The target is a bacterial Roadblock/LAMTOR2 domain-containing protein.

Target sequence: MTEIQKILAEFTNIEGVHTACLVGRDGFLLDSLARAGIDSEMIGAIASSGFGSAESMGNQLGQGDLRMTMFEFANGPVMFAPVGEEAFLVIVADQETNLGWIRISIKKNSKKIQQVAAL

Starting nanobody, numbered sequentially along the chain: EVQLVESGGGVVQPGGSLRLSCAASGFTSSALIMYWYRQAAGIERELIASISSRGYTRYVDSVKGRFTISRDNSENTMYLQMNSLRAEDTGLYYCAAIEFRVGGPPQRYWGQGTLVTVSS

The predicted pose of the binder on its target:
């Protein structure tokens, strides 16, 4: 496992989390731990569009910097969180995951991921 | 219409080298992410290397240290330098790209492939 993947494993070790990706703001997949069958490169491209739109919404509304976005889907959440100025995390989980633990893990690991990925 | 045209495939002995090229044309966005895939007989196409428009790269473990992806944005061309080739590197090598599109879904495009044969 890469050093980035070791940190991403802290997310996939949370019950219900099956996919964790580090994505550049340009949509480039920097690294991932993904469930089999997931097209992580296409997910990165899709996610970067959504992340950029969320940032633009916050700026237009005067809400400041984006800290996290969550999409709640029928089968579970998808969460984005920034990692430095050039990347963001994508965390995908089932309905029964602990969102509080995911939030804590994002806060705990954001700087570590940034340093290891040289962001 | 985005078109991807590969070249540089051929027959080479184990331990040898090849350089593949992929010329991209017809894209409307500067945010093109480019990829090399390969497909051996009887196996699904696998991603082996990727490169962003900013030059970030990623490789699968089986080619890391032997293959180098690069791109020349001024000529819209991506390269794959393949060194220390092995018999298991034999296969059809595809160029691919994802074009990021504002206001629409990203689009994936494929080249037709170039054959690499590594045999003694």
């Amino acid at each position: 496992m890469t050093e980035i993947q070791k940190i991403l494993a802290e997310f996939t070790n949370i019950e219900g989390v099956h996919t964790a990706c580090l994505v550049g703001r340009d949509g480039f997949l920097l690294d991932s731990l993904a469930r089999a069958g997931i097209d992580s490169e296409m997910i990165g491209a899709i996610a970067s569009s959504g992340f950029g739109s969320a940032e633009s919404m916050g700026n237009q509304l005067g809400q400041g910097d984006l800290r996290m976005t969550m999409f709640e889907f029928a089968n579970g959440p998808v969460m984005f969180a920034p990692v430095g100025e050039e990347a963001f995390l994508v965390i995908v989980a089932d309905q029964e995951t602990n969102l509080g633990w995911i939030r804590i893990s994002i806060k705990k690991n954001s700087k570590k991921i940034q340093q290891v990925a040289a962001l | 219409e985005v078109q991807l045209v590969e070249s540089g495939g051929g027959v080479v002995q184990p331990g040898g080298s090849l350089r593949l090229s992929c010329a991209a044309s017809g894209f409307t966005s500067s945010a093109l992410i480019m990829y090399w895939y390969r497909q051996a007989a009887g196996i699904e196409r696998e991603l082996i290397a990727s490169i962003s428009s900013r030059g970030y790269t990623r490789y699968v473990d089986s080619v890391k240290g032997r293959f180098t992806i690069s791109r020349d944005n001024s000529e819209n061309t991506m390269y794959l330098q393949m060194n220390s080739l092995r018999a298991e590197d034999t296969g059809l090598y595809y160029c691919a790209a994802i074009e990021f599109r504002v206001g629409g879904p990203p689009q994936r495009y494929w080249g037709q492939g170039t054959l690499v044969t590594v045999s003694s």

Every structure and every effect on binding described here is computed, not measured.

The first step makes two swaps in the binder's CDR2 loop, Ser52→Leu and Tyr56→Val. Both original residues rest against the target's Phe28, and Tyr56 also hydrogen-bonds to the target's Glu86. Predicted affinity is much lower than for the starting design, which remains the running best. The variant has no reliable placement on the target. Crowding at position 52 and loss of the ring at 56 are both plausible causes, but this step cannot separate them.

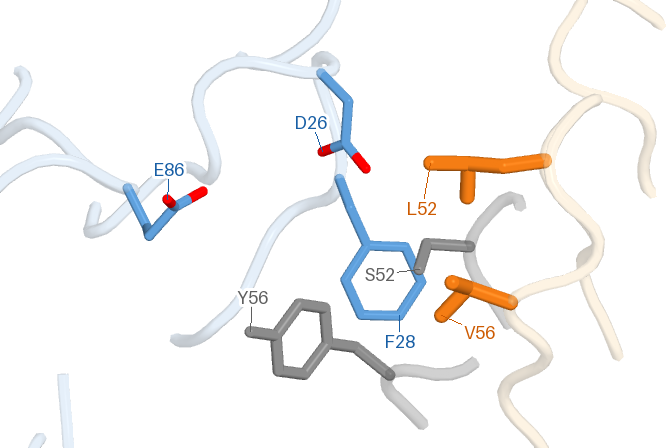
Ser52→Leu and Tyr56→Val near target Asp26, Phe28 and Glu86, with old side chains in gray, new ones in orange and target residues in blue. In every panel, a dashed line is a polar contact in that particular model; only those that persist from model to model count as bonds in the text.

In CDR1, Tyr35→Lys replaces a ring that lies against the target's Glu41. The swap is predicted to weaken binding greatly, and no dependable bound structure emerges. Lysine could in principle pair with glutamate, but its flexible, charged chain is probably a poor substitute for the ring's broad packing surface.

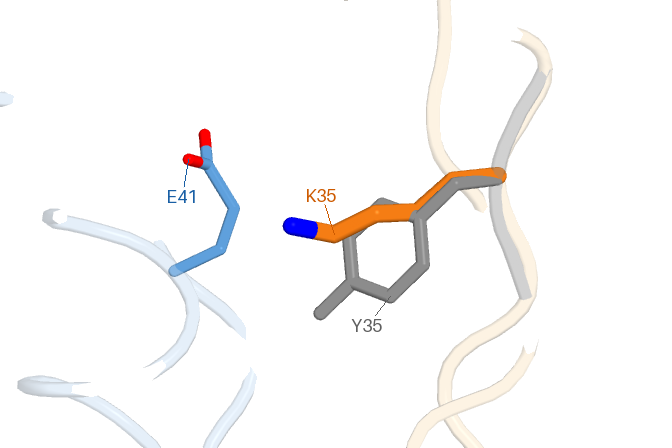
Tyr35→Lys, overlaid on the earlier design's pose, beside target Glu41.

Arg108→Met changes a CDR3 residue that forms a salt bridge with the target's Asp39 and leans on its Met42. Predicted affinity is lower. The new methionine holds no lasting contact with the target, which suggests that the charge pair both attracts the target and keeps the long side chain in position for packing.

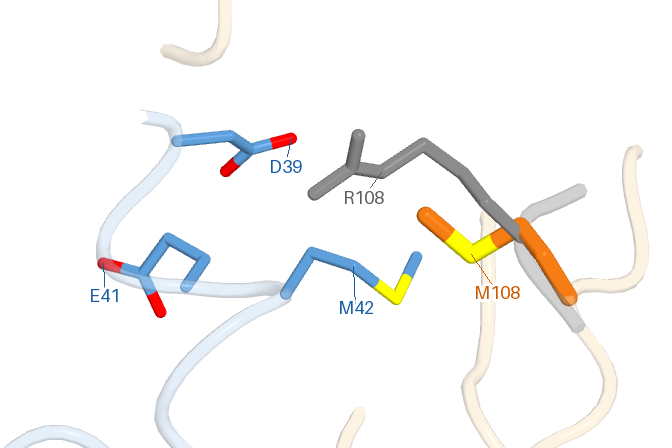
Arg108→Met with target Asp39, Glu41 and Met42.

Next, Ile51→Val shortens a CDR2 residue that only grazes the target's Phe28. Predicted affinity is essentially unchanged, and the swap is not kept. Valine makes the same marginal contact, so the missing methyl group seems to matter little.

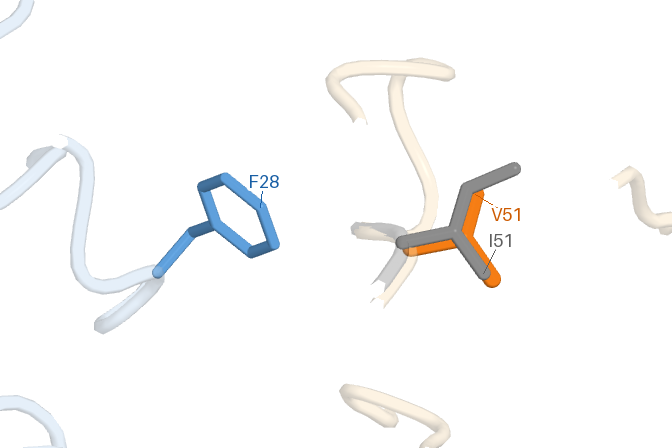
Ile51→Val near target Phe28.

Tyr35→Arg returns to the binder ring that sits against the target's Glu41. Here predicted affinity is far lower, and the binder cannot be placed with confidence. Together with the lysine result, this suggests that a nearby acid is not enough to make a site suitable for a positive charge.

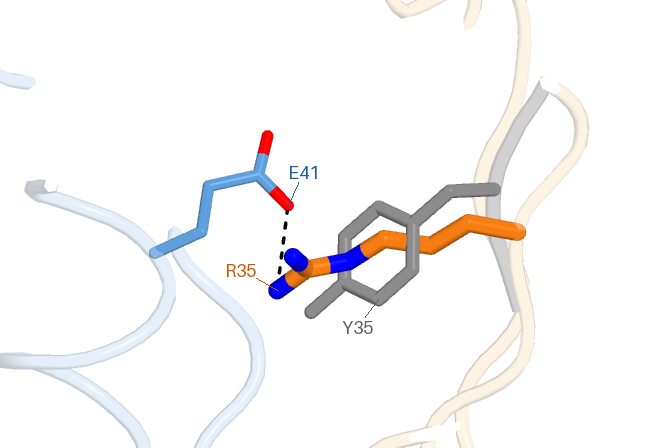
Tyr35→Arg beside target Glu41.

In CDR3, Phe100→Val replaces a large ring that only brushes the target's Ala45 and Ser48. This is predicted to strengthen binding, and the variant becomes the running best. Val100 settles against target Ala45, while elsewhere the binder's Arg58 gains a salt bridge to target Asp31. A compact, branched side chain probably fits this part of the target helix more closely than the ring does.

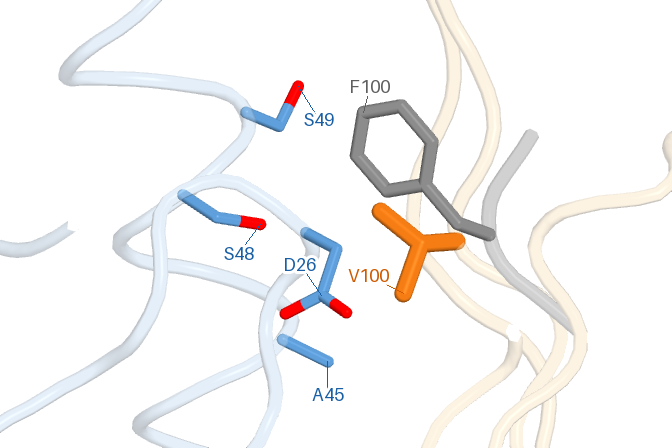
Phe100→Val with target Asp26, Ala45, Ser48 and Ser49.

With Val100 in place, the next step combines Ser53→Arg in CDR2 and Ile98→Lys in CDR3. The serine scarcely reaches the target's Asp26, whereas the isoleucine lies against its Glu41 and Met42. The pair is predicted to weaken binding sharply. No trustworthy complex is available to inspect. Putting a charge into the isoleucine's packing site may be costly, though the arginine could also contribute.

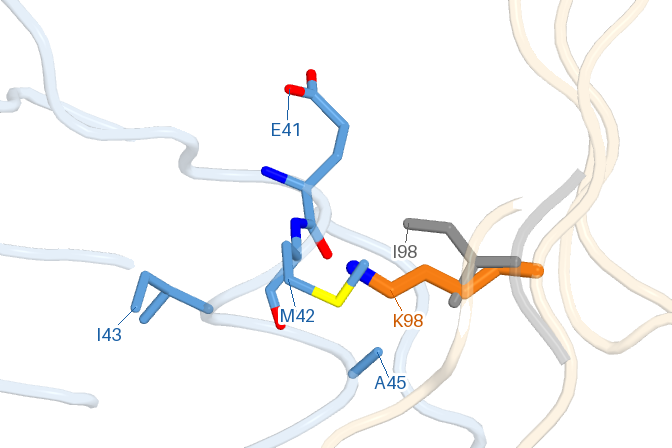
Ile98→Lys, overlaid on the earlier design's pose, with target Glu41, Met42, Ile43 and Ala45.

Tyr35→Val puts a small hydrophobic residue where the binder's ring meets target Glu41. Predicted affinity is lower than for the running best. Valine makes no consistent target contact, and the binder's Arg58 trades its salt bridge with target Asp31 for packing and a backbone hydrogen bond at target Leu29. Valine appears too short to span the gap that tyrosine fills.

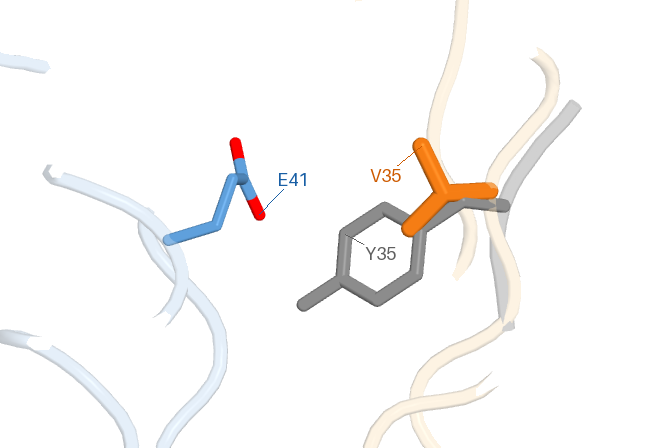
Tyr35→Val beside target Glu41.

Two CDR2 swaps follow, Tyr56→Phe and Arg58→Thr. In the running best both residues touch the target's Phe28, and the arginine also pairs with its Asp31. Together the swaps are predicted to weaken binding. Both new side chains still meet Phe28, but the salt bridge is gone. That loss is a likely cause, although neither swap is tested alone.

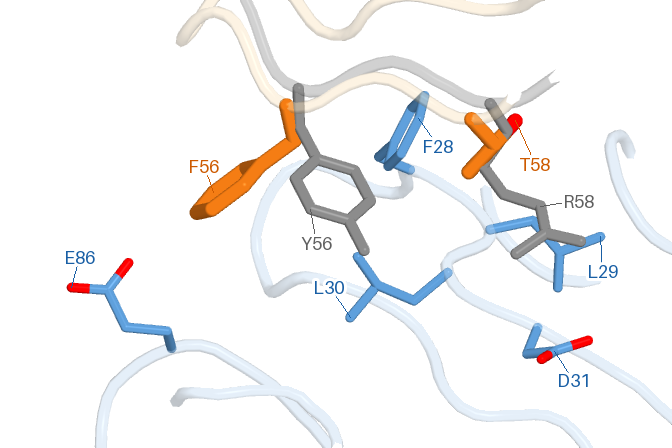
Tyr56→Phe and Arg58→Thr with target Phe28, Leu29, Leu30, Asp31 and Glu86.

Ser50→Met lengthens a small CDR2 residue that sits against target Phe28. Predicted affinity comes out lower. Methionine keeps that contact and also reaches the target's Leu29 and Glu41, so the contacts alone do not explain the result. The extra bulk may strain an already close fit.

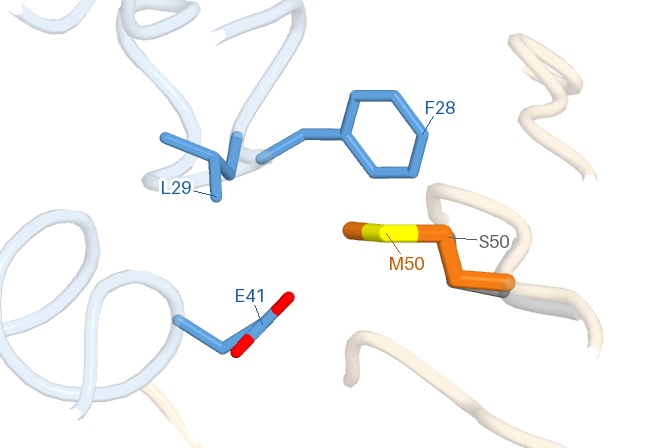
Ser50→Met with target Phe28, Leu29 and Glu41.

Ser52→Ile alters the other CDR2 serine in contact with target Phe28, this time as a single swap. The variant has much lower predicted affinity and no well-defined binding pose. There is probably too little room for a branched hydrophobic side chain here, which would also fit the earlier variant containing leucine.

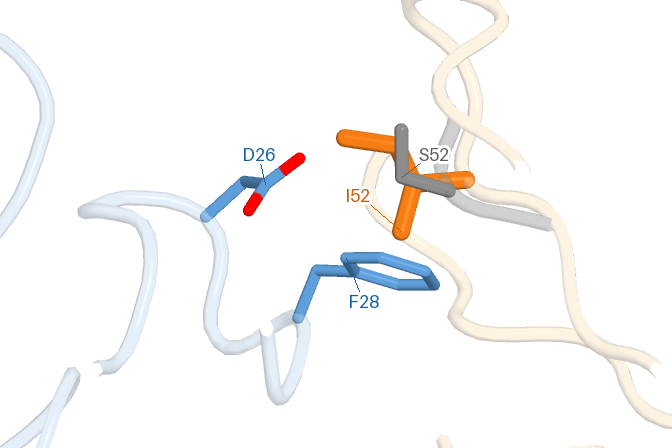
Ser52→Ile, overlaid on the earlier design's pose, near target Asp26 and Phe28.

Arg101→Lys exchanges one positive residue for another in CDR3, where the arginine makes only glancing contact with target Ser49. Predicted affinity stays about level, and the running best keeps arginine. Lysine finds no regular partner on the target, consistent with a side chain that contributes little to the interface.

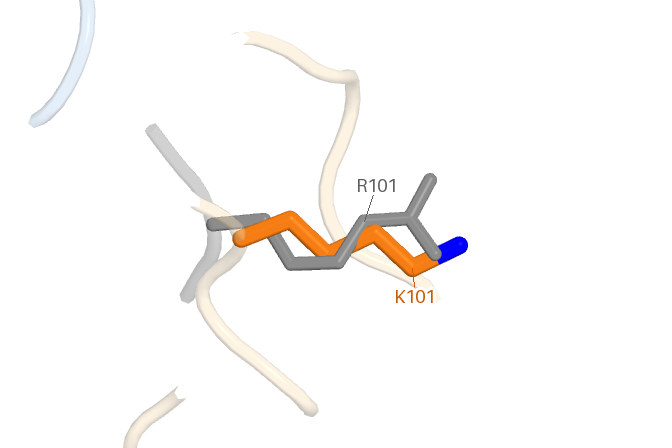
Arg101→Lys, with no target residue close enough to be drawn.

Further along CDR3, Gly104→Tyr adds a side chain at a position that hardly meets target Ser49. Predicted affinity is higher, so Tyr104 joins Val100 in the running best. Its backbone hydrogen-bonds to target Ser49, and the binder's Ser53 gains a hydrogen bond to target Asp26. Since the new bond at 104 comes from the backbone, the benefit may lie in restraining a flexible loop more than in the ring itself.

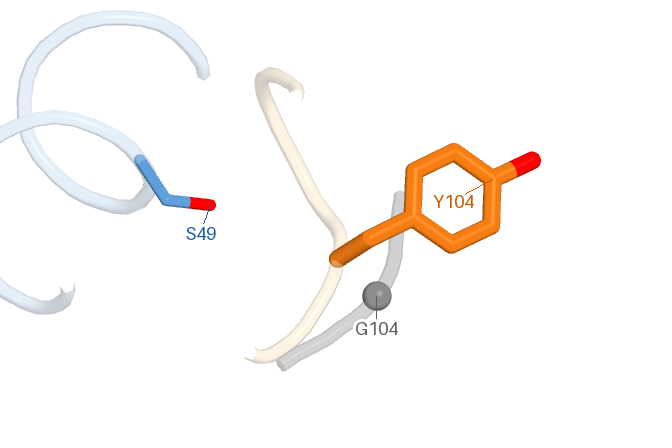
Gly104→Tyr beside target Ser49.

Tyr35→Ser keeps a hydroxyl group but removes the binder ring that rests on target Glu41. It is predicted to weaken binding severely. Serine hydrogen-bonds to Glu41, which also gains bonds from the binder's Tyr37 and Arg108, and binder Gly103 makes a backbone hydrogen bond with target Ser49. Meanwhile the binder's Ser53, Tyr56 and Arg58 lose their polar links to target Asp26, Glu86 and Glu41, respectively. The interface seems to shift without the ring, and the new bonds apparently do not compensate.

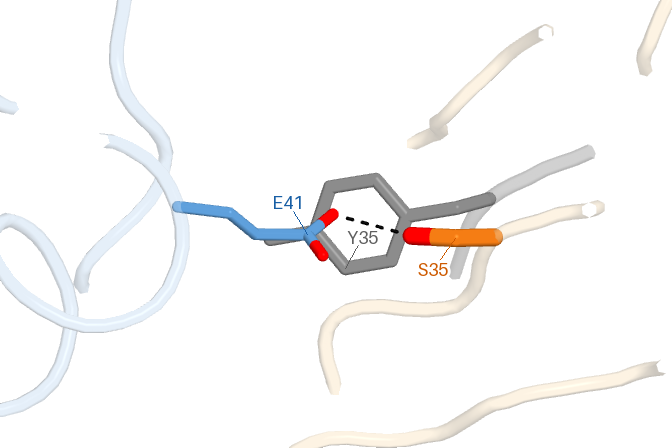
Tyr35→Ser beside target Glu41.

Ser52→Met places a long, unbranched side chain where the binder's serine touches target Phe28. Predicted affinity is far lower. Methionine contacts the target's Asp26 and Phe28, but the hydrogen bonds from binder Ser53 to target Asp26 and from binder Tyr56 to target Glu86 disappear. Even flexible bulk seems to displace CDR2, in line with the other larger residues tried here.

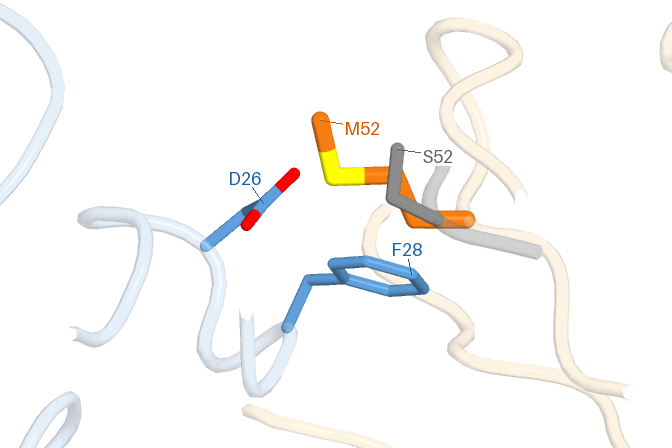
Ser52→Met with target Asp26 and Phe28.

The next step pairs Tyr56→Leu with Pro106→Asn. The tyrosine now contacts target Phe28 and Leu30 and bonds to target Glu86, while the CDR3 proline lies across the target's Met42, Ala45 and Ile46. The combination lowers predicted affinity. Leucine retains only Phe28, and asparagine loses Met42, though it keeps the other two contacts and hydrogen-bonds to the Ala45 backbone. The binder's Ser53 also loses its bond to target Asp26. Reduced hydrophobic packing at either site could be responsible.

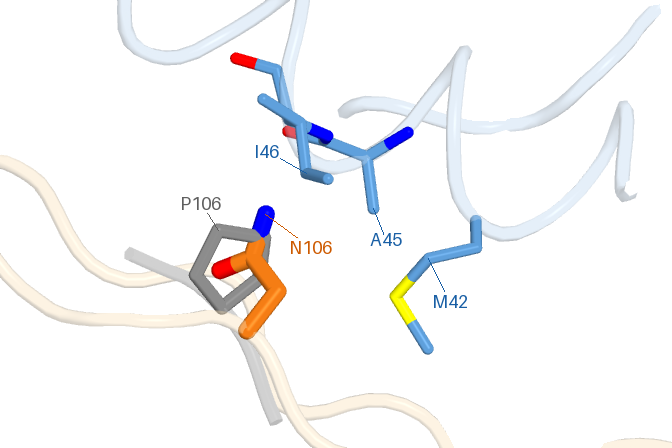
Pro106→Asn with target Met42, Ala45 and Ile46.

Ser53→His replaces a binder residue that hydrogen-bonds to target Asp26 through both backbone and side chain. There is no appreciable change in predicted affinity, and serine stays. Histidine has no persistent target contact, and binder Tyr56 loses its bond to target Glu86. These hydrogen bonds may therefore be worth little, and their loss in earlier steps may be more a symptom than a cause.

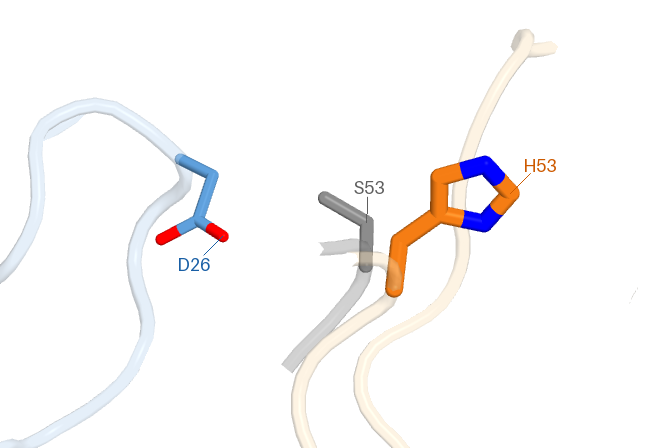
Ser53→His near target Asp26.

Ile98→Phe and Val102→Tyr bring two aromatic rings into CDR3. The isoleucine touches the target's Glu41 and Met42, and the valine touches the target's Gly52 and Ser53. This step is predicted to weaken binding by a large margin. Phenylalanine adds a contact with target Ala45, while tyrosine keeps only Gly52. The binder's Arg108 comes off target Met42, and its Ser53 loses the bond to target Asp26. One or both rings may be too bulky for the loop to lie closely along the helix.

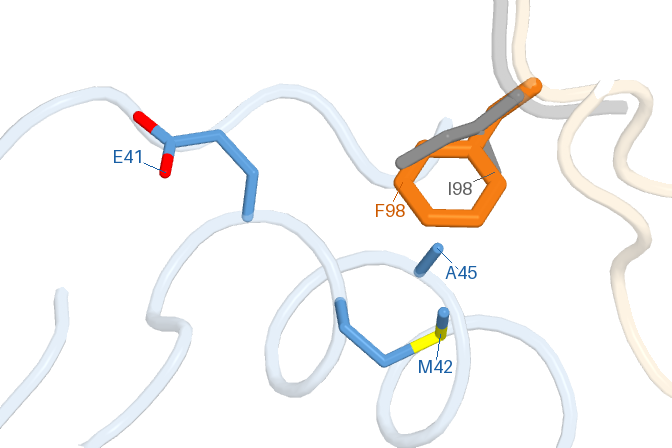
Ile98→Phe with target Glu41, Met42 and Ala45.

Ala31→Asn in CDR1 comes together with Tyr56→Arg in CDR2. The alanine just skims target Asp26, while the tyrosine rests on target Phe28 and Leu30 and bonds to target Glu86. The pair is predicted to strengthen binding, and both swaps enter the running best. Asn31 lies against Asp26 and hydrogen-bonds to its backbone. Arg56 preserves the packing on Phe28 and Leu30 but shows no salt bridge to Glu86. Binder Ser53 loses its bond to Asp26, and binder Ile98 its contact with target Glu41. The gain may come from the new CDR1 contact, but neither swap can be credited separately.

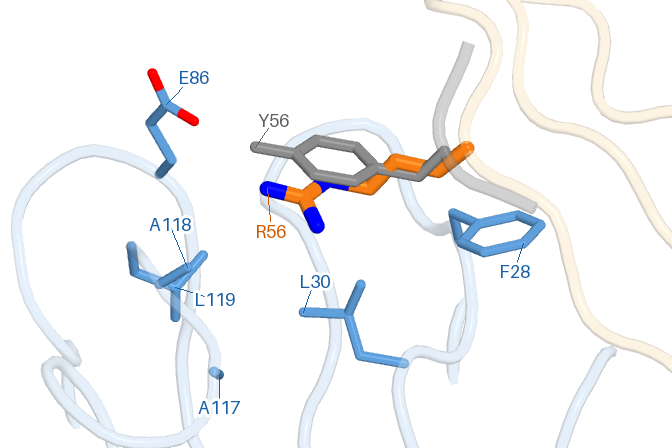
Tyr56→Arg with target Phe28, Leu30, Glu86, Ala117, Ala118 and Leu119.

The best design in the series carries Ala31→Asn, Tyr56→Arg, Phe100→Val and Gly104→Tyr. Its predicted affinity is much higher than that of the starting design, and its interface is modelled with confidence.

Final sequence: EVQLVESGGGVVQPGGSLRLSCAASGFTSSNLIMYWYRQAAGIERELIASISSRGRTRYVDSVKGRFTISRDNSENTMYLQMNSLRAEDTGLYYCAAIEVRVGYPPQRYWGQGTLVTVSS

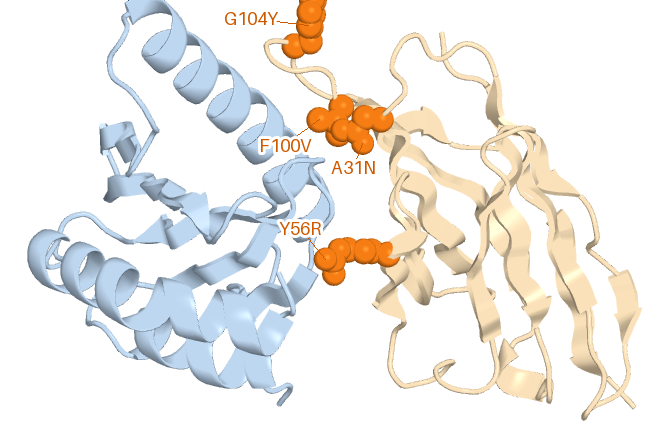
The whole final complex, with the target in pale blue, the binder in pale orange and the side chains that differ from the start as orange spheres.

The predictions favor a binder that covers both the target's Phe28 loop and the helix running from its Glu41. At the loop, binder Ile33, Ser50, Ser52, Arg56 and Arg58 surround Phe28. Positions 50 and especially 52 are best kept small, while 56 appears to suit a side chain long enough to reach target Leu30. Polar contacts border this patch: binder Asn31 meets target Asp26, binder Arg54 pairs with target Glu86, and binder Arg58 pairs with target Asp31 and Glu41.

Along the helix, the predictions favor tyrosine at binder position 35 over every replacement tried. They also favor compact hydrophobic residues in CDR3, with direct evidence for Val100 and only paired swaps supporting Ile98, Val102 and Pro106. Tyrosine is preferred to glycine at 104, where the loop's backbone bonds to target Ser49, and arginine at 108 links to target Asp39 and Met42. Conservative swaps at binder positions 51 and 101, and histidine at 53, make little difference. The changes to avoid are added bulk at 50 or 52, short or positive residues at 35, loss of the charge at 108 and probably 58, and possibly a charge or large ring at 98.